A nanobody against a restriction-modification specificity domain

The target was a type I restriction modification DNA specificity domain-containing protein from Eubacteriales: MADGKLHCLDDQLSFELPEGWEWCNLSMIGTTNIGLTYRPTDITANGIMVLRSCNIVNDQIDLNDLVRVETTIRENQFAQENDILICARNGSRALVGKCALIPSLGEPASFGAFMAIYRTEYFSYIVHYLRSTFFRSVFNDGNSTTINQLTQDMLKRAIVPFPPLAEQHRIVAAIEAALYELNRIEKSLS

The starting binder was a 123-residue nanobody: QVQLVESGGGLVQAGGSLRLSCAASESLSRFLRLGWFRQAPGPEREFVATIIPFFGLEYYRNSVKGRFTISRDNAKNTVYLQMNNMKPEDTAVYYCAATGLKESSPSGPFDYWGQGTQVTVSS

Backbone model:
Amino acid sequence: MADGKLHCLDDQLSFELPEGWEWCNLSMIGTTNIGLTYRPTDITANGIMVLRSCNIVNDQIDLNDLVRVETTIRENQFAQENDILICARNGSRALVGKCALIPSLGEPASFGAFMAIYRTEYFSYIVHYLRSTFFRSVFNDGNSTTINQLTQDMLKRAIVPFPPLAEQHRIVAAIEAALYELNRIEKSLS
Amino acid sequence: QVQLVESGGGLVQAGGSLRLSCAASESLSRFLRLGWFRQAPGPEREFVATIIPFFGLEYYRNSVKGRFTISRDNAKNTVYLQMNNMKPEDTAVYYCAATGLKESSPSGPFDYWGQGTQVTVSS
């Protein structure tokens, strides 16, 4: 099943994997869960925070606009530190797929019905994969880089090039170094 | 061992376009990152753009974002810099650079450098 999709991908997926790398799907290395459905009458000032699409700003968790609810929350609907929060649906298609790592929040949190989490040991690597054009190209028909909805099944079946841990760390470090330099250059030019 | 060879430099009028090529001696999948730097008269090379080839993640210096595009052709082991709407301040020697997947610090200087290609933008 996953092997058949490799024949339809763009030029970046014509790479032969380096020695020691594997193609995996996300269900092999982590789990995903859908968010909490709640009613407006569940909203309360003293409730459990519910992370929504507006709580992902510039690829980071932003808590300026919080909703809190009092309702039954199943154990798999609680977010944990280093979960990847993903916008699975949005009225603006450009926002579908935006994601952020959840930091230590200091209190319990759930996530909304239009959100998903992906939970993996490899969160540092996978969060960058989910932001990549490679990830988005796996689900498009080749006509657009935007997607309408990111379903649980799409997440589970998404393929990822999976290197040994040492190379994951080197890739993450290279991406973060590039982002750090861009931010530093922008600030110094003002 | 790793060799990077730039080509495509030359003279261009302001507002014009130019495409640089960087041919690598190895598969692009062997590199952690590849990028373009430039040096006007002076001591420092200036970052222009970088690509993480396996993810296709692209990063640009703010002054070139929207005008320059980094891309690659994996079959030819080649990275490109498409430069559009060029300005006199883009005049420089342009260098291709790369870091190997397994060899050096991912956050440090690039390990491999080409010889450079001159780009001159006239007014």

The site was largely helical. One target helix ran from Glu167 to Glu186, presenting Arg170, the small Ala173, Ala174 and Ala178, and the larger Ile171, Ile175 and Leu182. Beside it lay a helical stretch from Tyr125 to Phe134 and a patch formed by Phe15, Pro18, Trp21 and Pro161. Both chains are numbered sequentially, with no antibody numbering scheme. All structures and binding effects described here were computed rather than measured. Each candidate was made from, and compared with, the best design so far, called the baseline.

The first candidate carried L32P+P53L, and its predicted affinity fell sharply. Binder Leu32 in CDR1 had rested against target Arg170, Ile171 and Ala174, and Pro53 in CDR2 against target Phe15. The candidate could not be placed reliably on the target. Proline restricts the backbone, so adding it to one loop and removing it from another may have reshaped either.

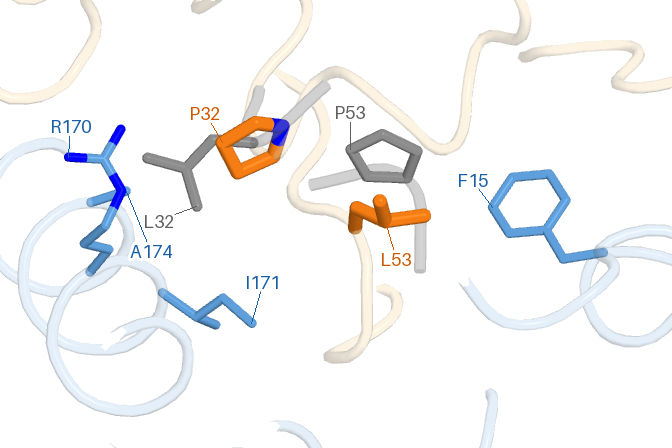
L32P+P53L laid onto the earlier pose near Phe15, Arg170, Ile171 and Ala174, with old side chains gray, new ones orange and target residues blue. Dashes in these pictures mark polar contacts in a single prediction; some don't hold up in repeat predictions, and the text doesn't count them.

The E103S variant was predicted to bind better and became the baseline. This CDR3 position only grazed target Arg170, whether as glutamate or serine. Nearby, binder Lys102 now lay close to the like-charged Arg170, and binder Pro106 lost touch with target Ala174. These contacts did not explain the gain, although shedding a negative charge may have suited a loop that also approached target Glu167.

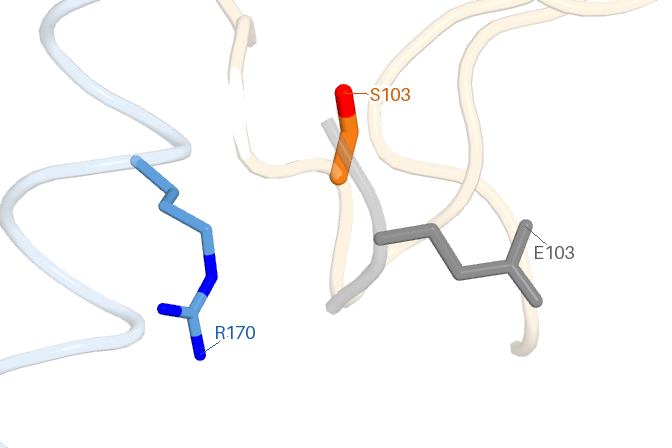
E103S beside target Arg170.

Y59D+K102G was built on the new baseline and was computed to be a far weaker binder. Tyr59 in CDR2 had covered target Ala178, Leu179 and Leu182, while binder Lys102 had formed a salt bridge with target Glu167. No dependable complex emerged. Setting a carboxylate against a nonpolar helix face and deleting an ion pair could each have been costly.

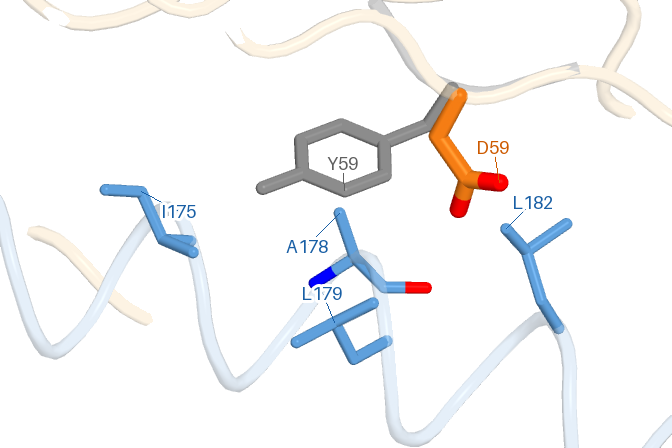
Y59D laid onto the earlier pose, with target Ile175, Ala178, Leu179 and Leu182.

With P106E, predicted affinity dropped steeply. The CDR3 proline had lain against target Arg170 and Ala173, and the glutamate variant had no well-defined binding position. An acid next to an arginine might seem attractive, but the ring's compact shape, or its hold on the loop, probably mattered more.

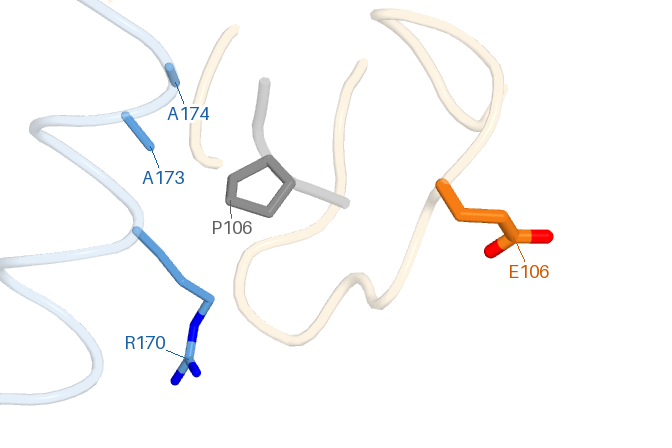
P106E laid onto the earlier pose, with target Arg170, Ala173 and Ala174.

The P106I variant was also expected to bind far worse. Isoleucine kept the contacts with target Arg170 and Ala173 and added Ala174, while binder Gly56 lost a backbone hydrogen bond to target Thr133. Since both a charged and a nonpolar replacement fared badly, proline's backbone constraint seemed the likelier source of its value.

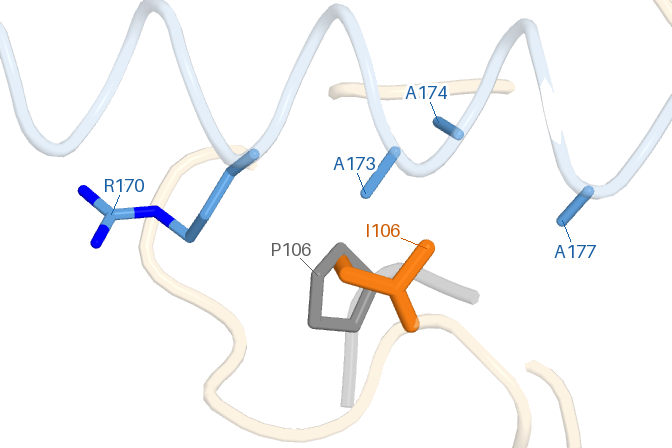
P106I with target Arg170, Ala173, Ala174 and Ala177.

Made from the same baseline, L57G+S107N was the weaker binder in the prediction. Leu57 in CDR2 had spanned target Ser132 and Ile175, whereas glycine scarcely reached Ser132. In CDR3, Asn107 met target Ala173 as serine had. Binder Phe55 traded target His128 and a backbone hydrogen bond to Thr133 for Phe134 and Ile171, and binder Tyr59 lost target Leu182. The leucine may have braced CDR2, though its effect was not isolated.

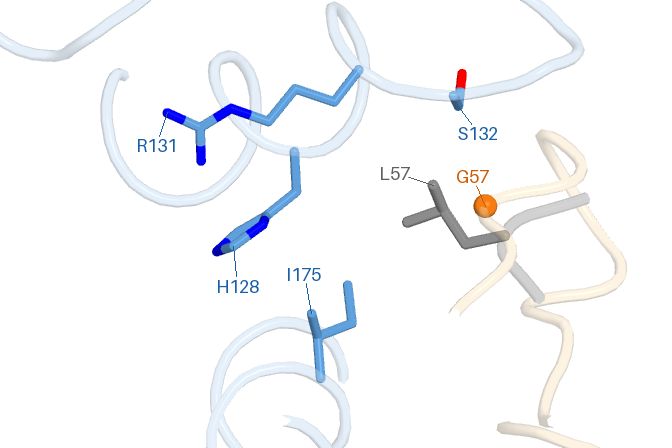
L57G with target His128, Arg131, Ser132 and Ile175.

As a result of F55I+L57T, modelled affinity decreased. Binder Phe55 had nestled among target Tyr125, His128, Tyr129, Ser132 and Ile175, its backbone hydrogen-bonded to Thr133. Isoleucine kept only Tyr125 and His128, and Thr57 merely brushed His128 and Ser132. Binder Tyr59 picked up target Ile175, but the smaller, branched side chains apparently left this partly aromatic pocket underfilled.

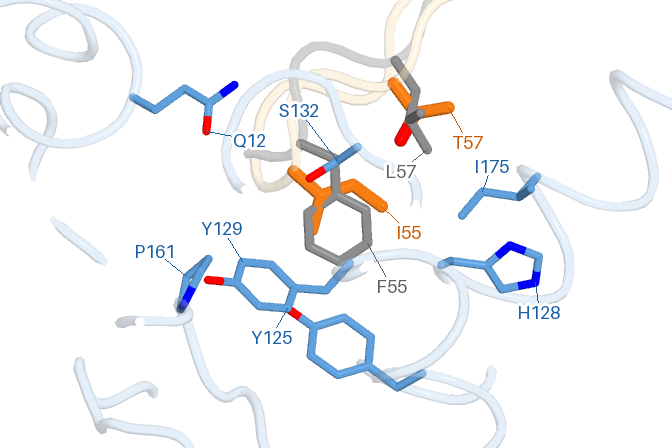
F55I+L57T with target Tyr125, His128, Tyr129, Ser132 and Ile175.

The R33F variant was predicted to bind much worse. Arg33 in CDR1 had only skimmed target Ala174 and Ala177, and phenylalanine pressed against Ala174, Ile175 and Ala178. However, binder Leu32 lost target Arg170, and binder Phe55 lost target His128 and its hydrogen bond to Thr133. A rigid ring against these alanines may have pushed the neighbouring residues out of place.

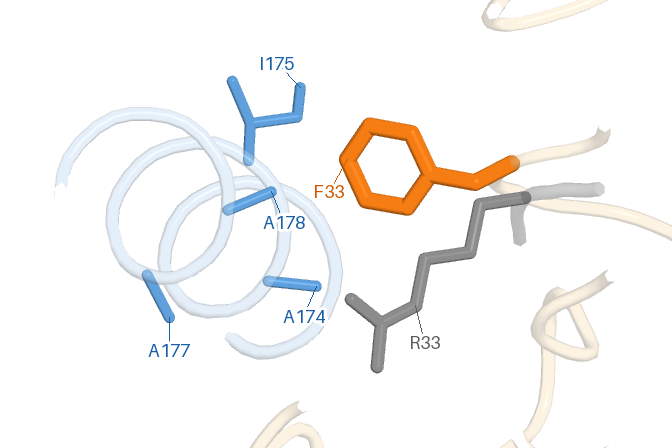
R33F with target Ala174, Ile175, Ala177 and Ala178.

K102R, built on the baseline, was computed to be neither clearly stronger nor weaker, and was not kept. The lysine had paired with target Glu167 while lying near the repelling Arg170, and arginine made only glancing contact with either. Attraction and repulsion may have faded together, or the salt bridge may have contributed little.

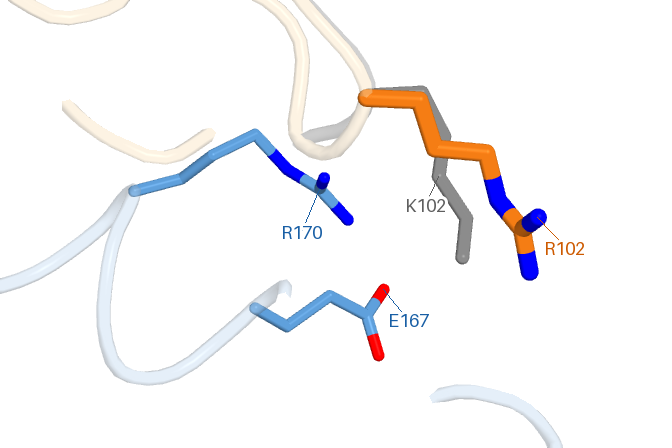
K102R with target Glu167 and Arg170.

With S103T+S107Y, expected affinity declined. Binder Thr103 stayed at the fringe of target Arg170. Tyr107 lay on target Glu176 and Ala177, where serine had touched Ala173, and framework Phe47 gained target Ile185. The contacts gave no clear reason for the loss, though the large ring may have crowded CDR3.

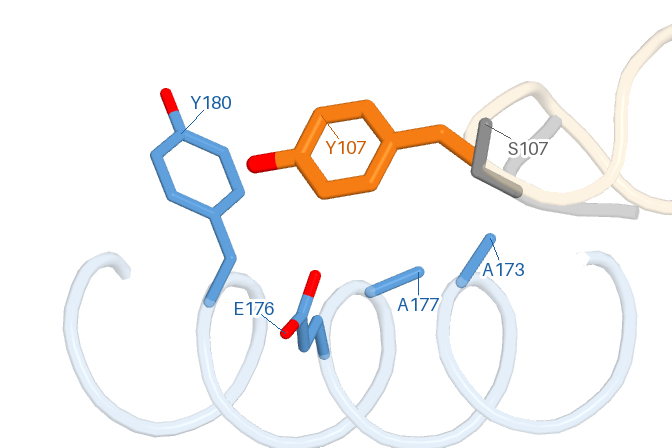
S107Y with target Ala173, Glu176, Ala177 and Tyr180.

The L32I+T99L variant was predicted to bind better, and both changes entered the baseline. Binder Ile32 met target Arg170, Ile171 and Ala174, just as leucine had. In CDR3, Thr99 had made no lasting contact, and Leu99 just reached target Ala174. Binder Arg33 also gained target Ala178. A snugger nonpolar fit along the helix was plausible, but neither change could be credited alone.

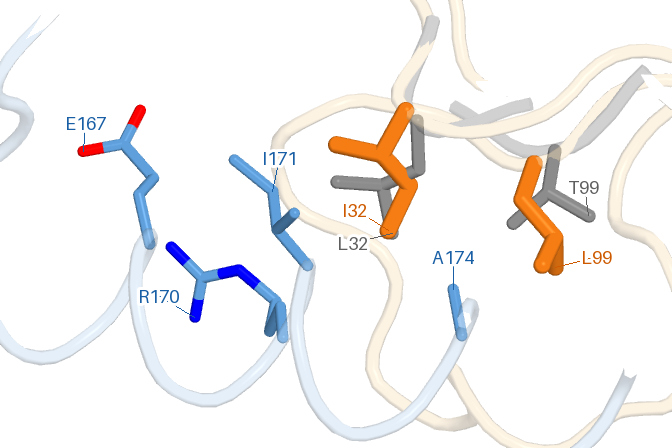
L32I+T99L with target Glu167, Arg170, Ile171 and Ala174.

S29P+F55Y was made from this baseline and was modelled as a far weaker binder. Pro29 in CDR1 touched target Phe15, as serine had. Binder Tyr55 hydrogen-bonded to target Tyr125 and added backbone bonding with Phe134, exchanging His128 and Ile175 for Ile171, while binder Phe54 gained target Leu17 and Pro161. These additions did not account for the outcome. Burying a hydroxyl or stiffening CDR1 may have cost more than they returned.

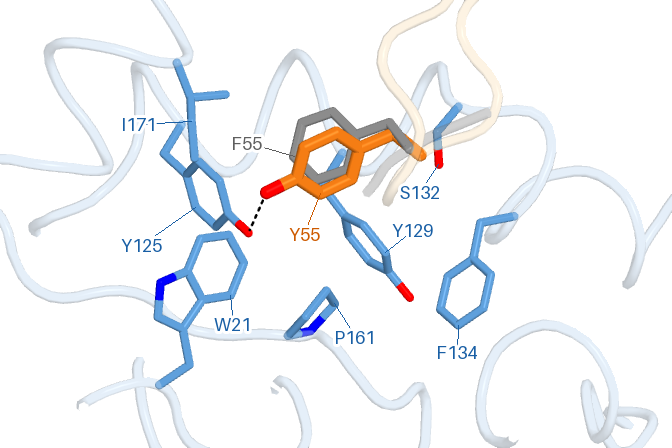
F55Y with target Tyr125, Tyr129, Ser132, Phe134 and Ile171.

G56Y+L57R brought a large fall in predicted affinity. Binder Gly56 had lain lightly against target Thr133, whereas tyrosine hydrogen-bonded to it through the backbone and leaned on Phe134. Arg57 hydrogen-bonded to target His128 and kept Ser132, but gave up the leucine's contacts with Arg131 and Ile175. As with glycine and threonine at 57, Ile175 lost a nonpolar partner, and replacing Gly56 may also have strained the loop.

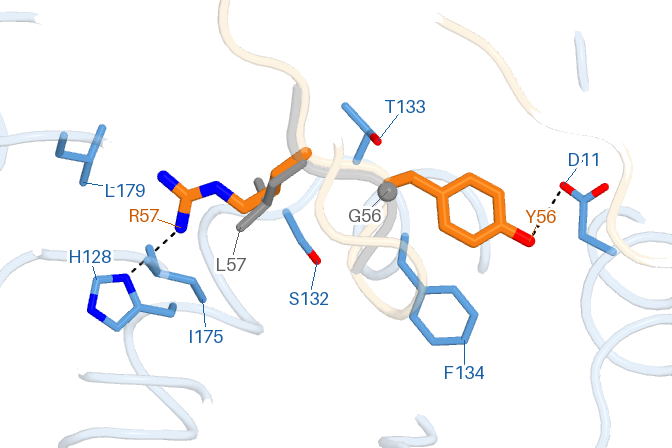
G56Y+L57R with target His128, Ser132, Thr133, Phe134 and Ile175.

The G56A+L99K variant was expected to bind worse. Binder Ala56 reached target Cys8 and made a backbone hydrogen bond to Thr133, but binder Phe55 lost its own backbone bond with that residue. Lys99 had no persistent target contact. Even a methyl group at 56 may have disturbed the loop, although the new charge could equally have been responsible.

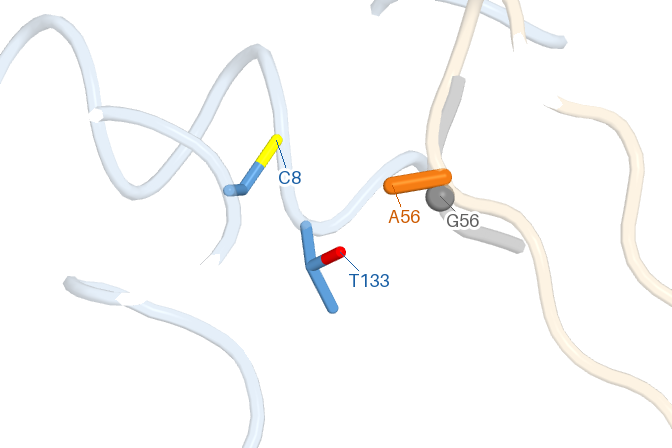
G56A with target Cys8 and Thr133.

F54V+L99S, built on the baseline, was the stronger predicted binder and replaced it. Phe54 in CDR2 had lain on target Phe15, Pro18 and Trp21, while valine sat against Trp21, Pro161 and Ile171. Binder Ser29 now touched target Pro18 and hydrogen-bonded to the backbone of Glu16, and binder Ile52 gained target Ala174. Ser99 stayed clear of the target, binder Arg33 lost Ala178, and binder Phe55 lost Ile175 and its backbone bond with Thr133. The smaller valine may have made room for CDR1, though the two changes were not separated.

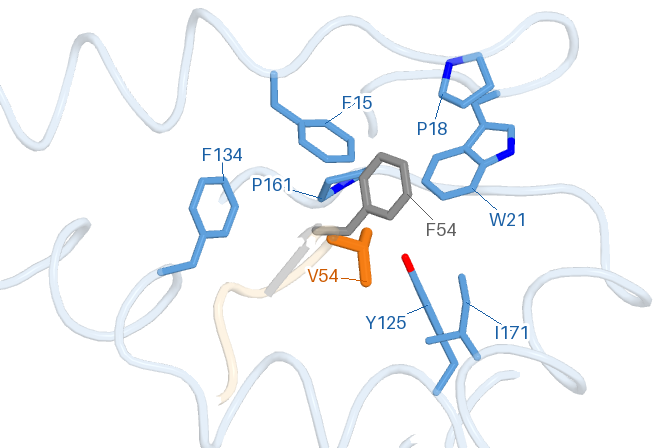
F54V with target Phe15, Pro18, Trp21, Pro161 and Ile171.

With R33F+S103I on this baseline, computed affinity fell sharply. Binder Arg33 had rested on target Ala174, and Ser103 had lightly touched target Arg170. No trustworthy arrangement of the two proteins was found. R33F had already fared badly alone, making it the likelier cause and leaving the effect of Ile103 uncertain.

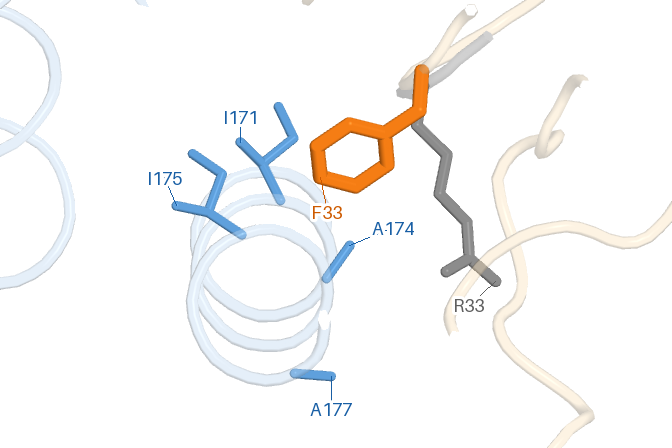
R33F with target Ile171, Ala174, Ile175 and Ala177.

The S29F variant was predicted to bind worse. Binder Ser29 had contacted target Phe15 and Pro18 and hydrogen-bonded to the backbone of Glu16, whereas phenylalanine kept only Phe15. A small polar side chain appeared to suit this exposed stretch of backbone better than a ring with no hydrogen bond to offer.

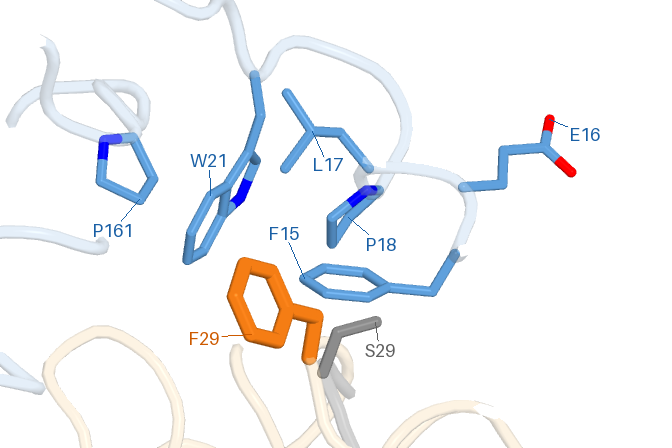
S29F with target Phe15, Glu16, Pro18 and Trp21.

The best design overall was the baseline reached with F54V+L99S. It differed from the start by L32I+F54V+T99S+E103S and was predicted to bind far better, with a confidently modelled interface. Its sequence was: QVQLVESGGGLVQAGGSLRLSCAASESLSRFIRLGWFRQAPGPEREFVATIIPVFGLEYYRNSVKGRFTISRDNAKNTVYLQMNNMKPEDTAVYYCAASGLKSSSPSGPFDYWGQGTQVTVSS

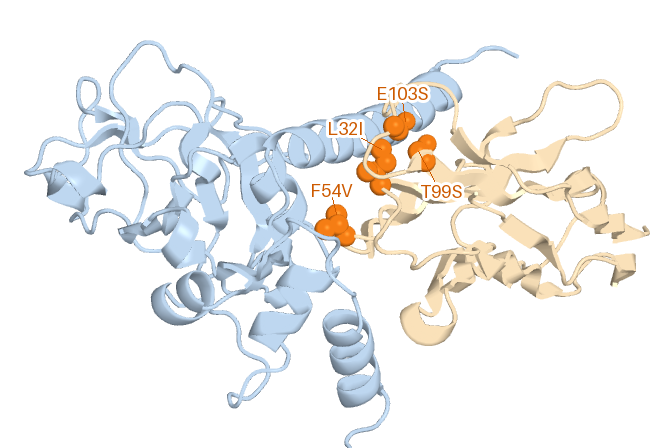
The final complex, with the target pale blue, the binder pale orange and side chains that differ from the start as orange spheres.

The predictions favored a binder that covered the target's long helix with well-fitted, mostly nonpolar side chains: Ile32 over Arg170, Ile171 and Ala174, Ile52 and Leu57 over Ile175, and Tyr59 over Ala178, Leu179 and Leu182. Beside the helix, they favored Phe55 among the target's Tyr125, His128 and Tyr129, a compact Val54 against its Trp21 and Pro161, and Ser29 bonding to its Glu16 backbone. In CDR3, the best design kept Leu101 on target Pro18 and Trp21, Pro106 against the helix, a basic residue at 102 near target Glu167, and small serines at 99, 103 and 107.

The clearest things to avoid, each tested alone, were replacing binder Pro106 and putting phenylalanine at 29 or 33. Paired changes also argued, less directly, against proline in CDR1, any side chain at 56, an acid at 59, and giving up Phe55 or Leu57. Added contacts often accompanied weaker predicted binding, so the models seemed to reward side chains that fitted without disturbing their neighbours.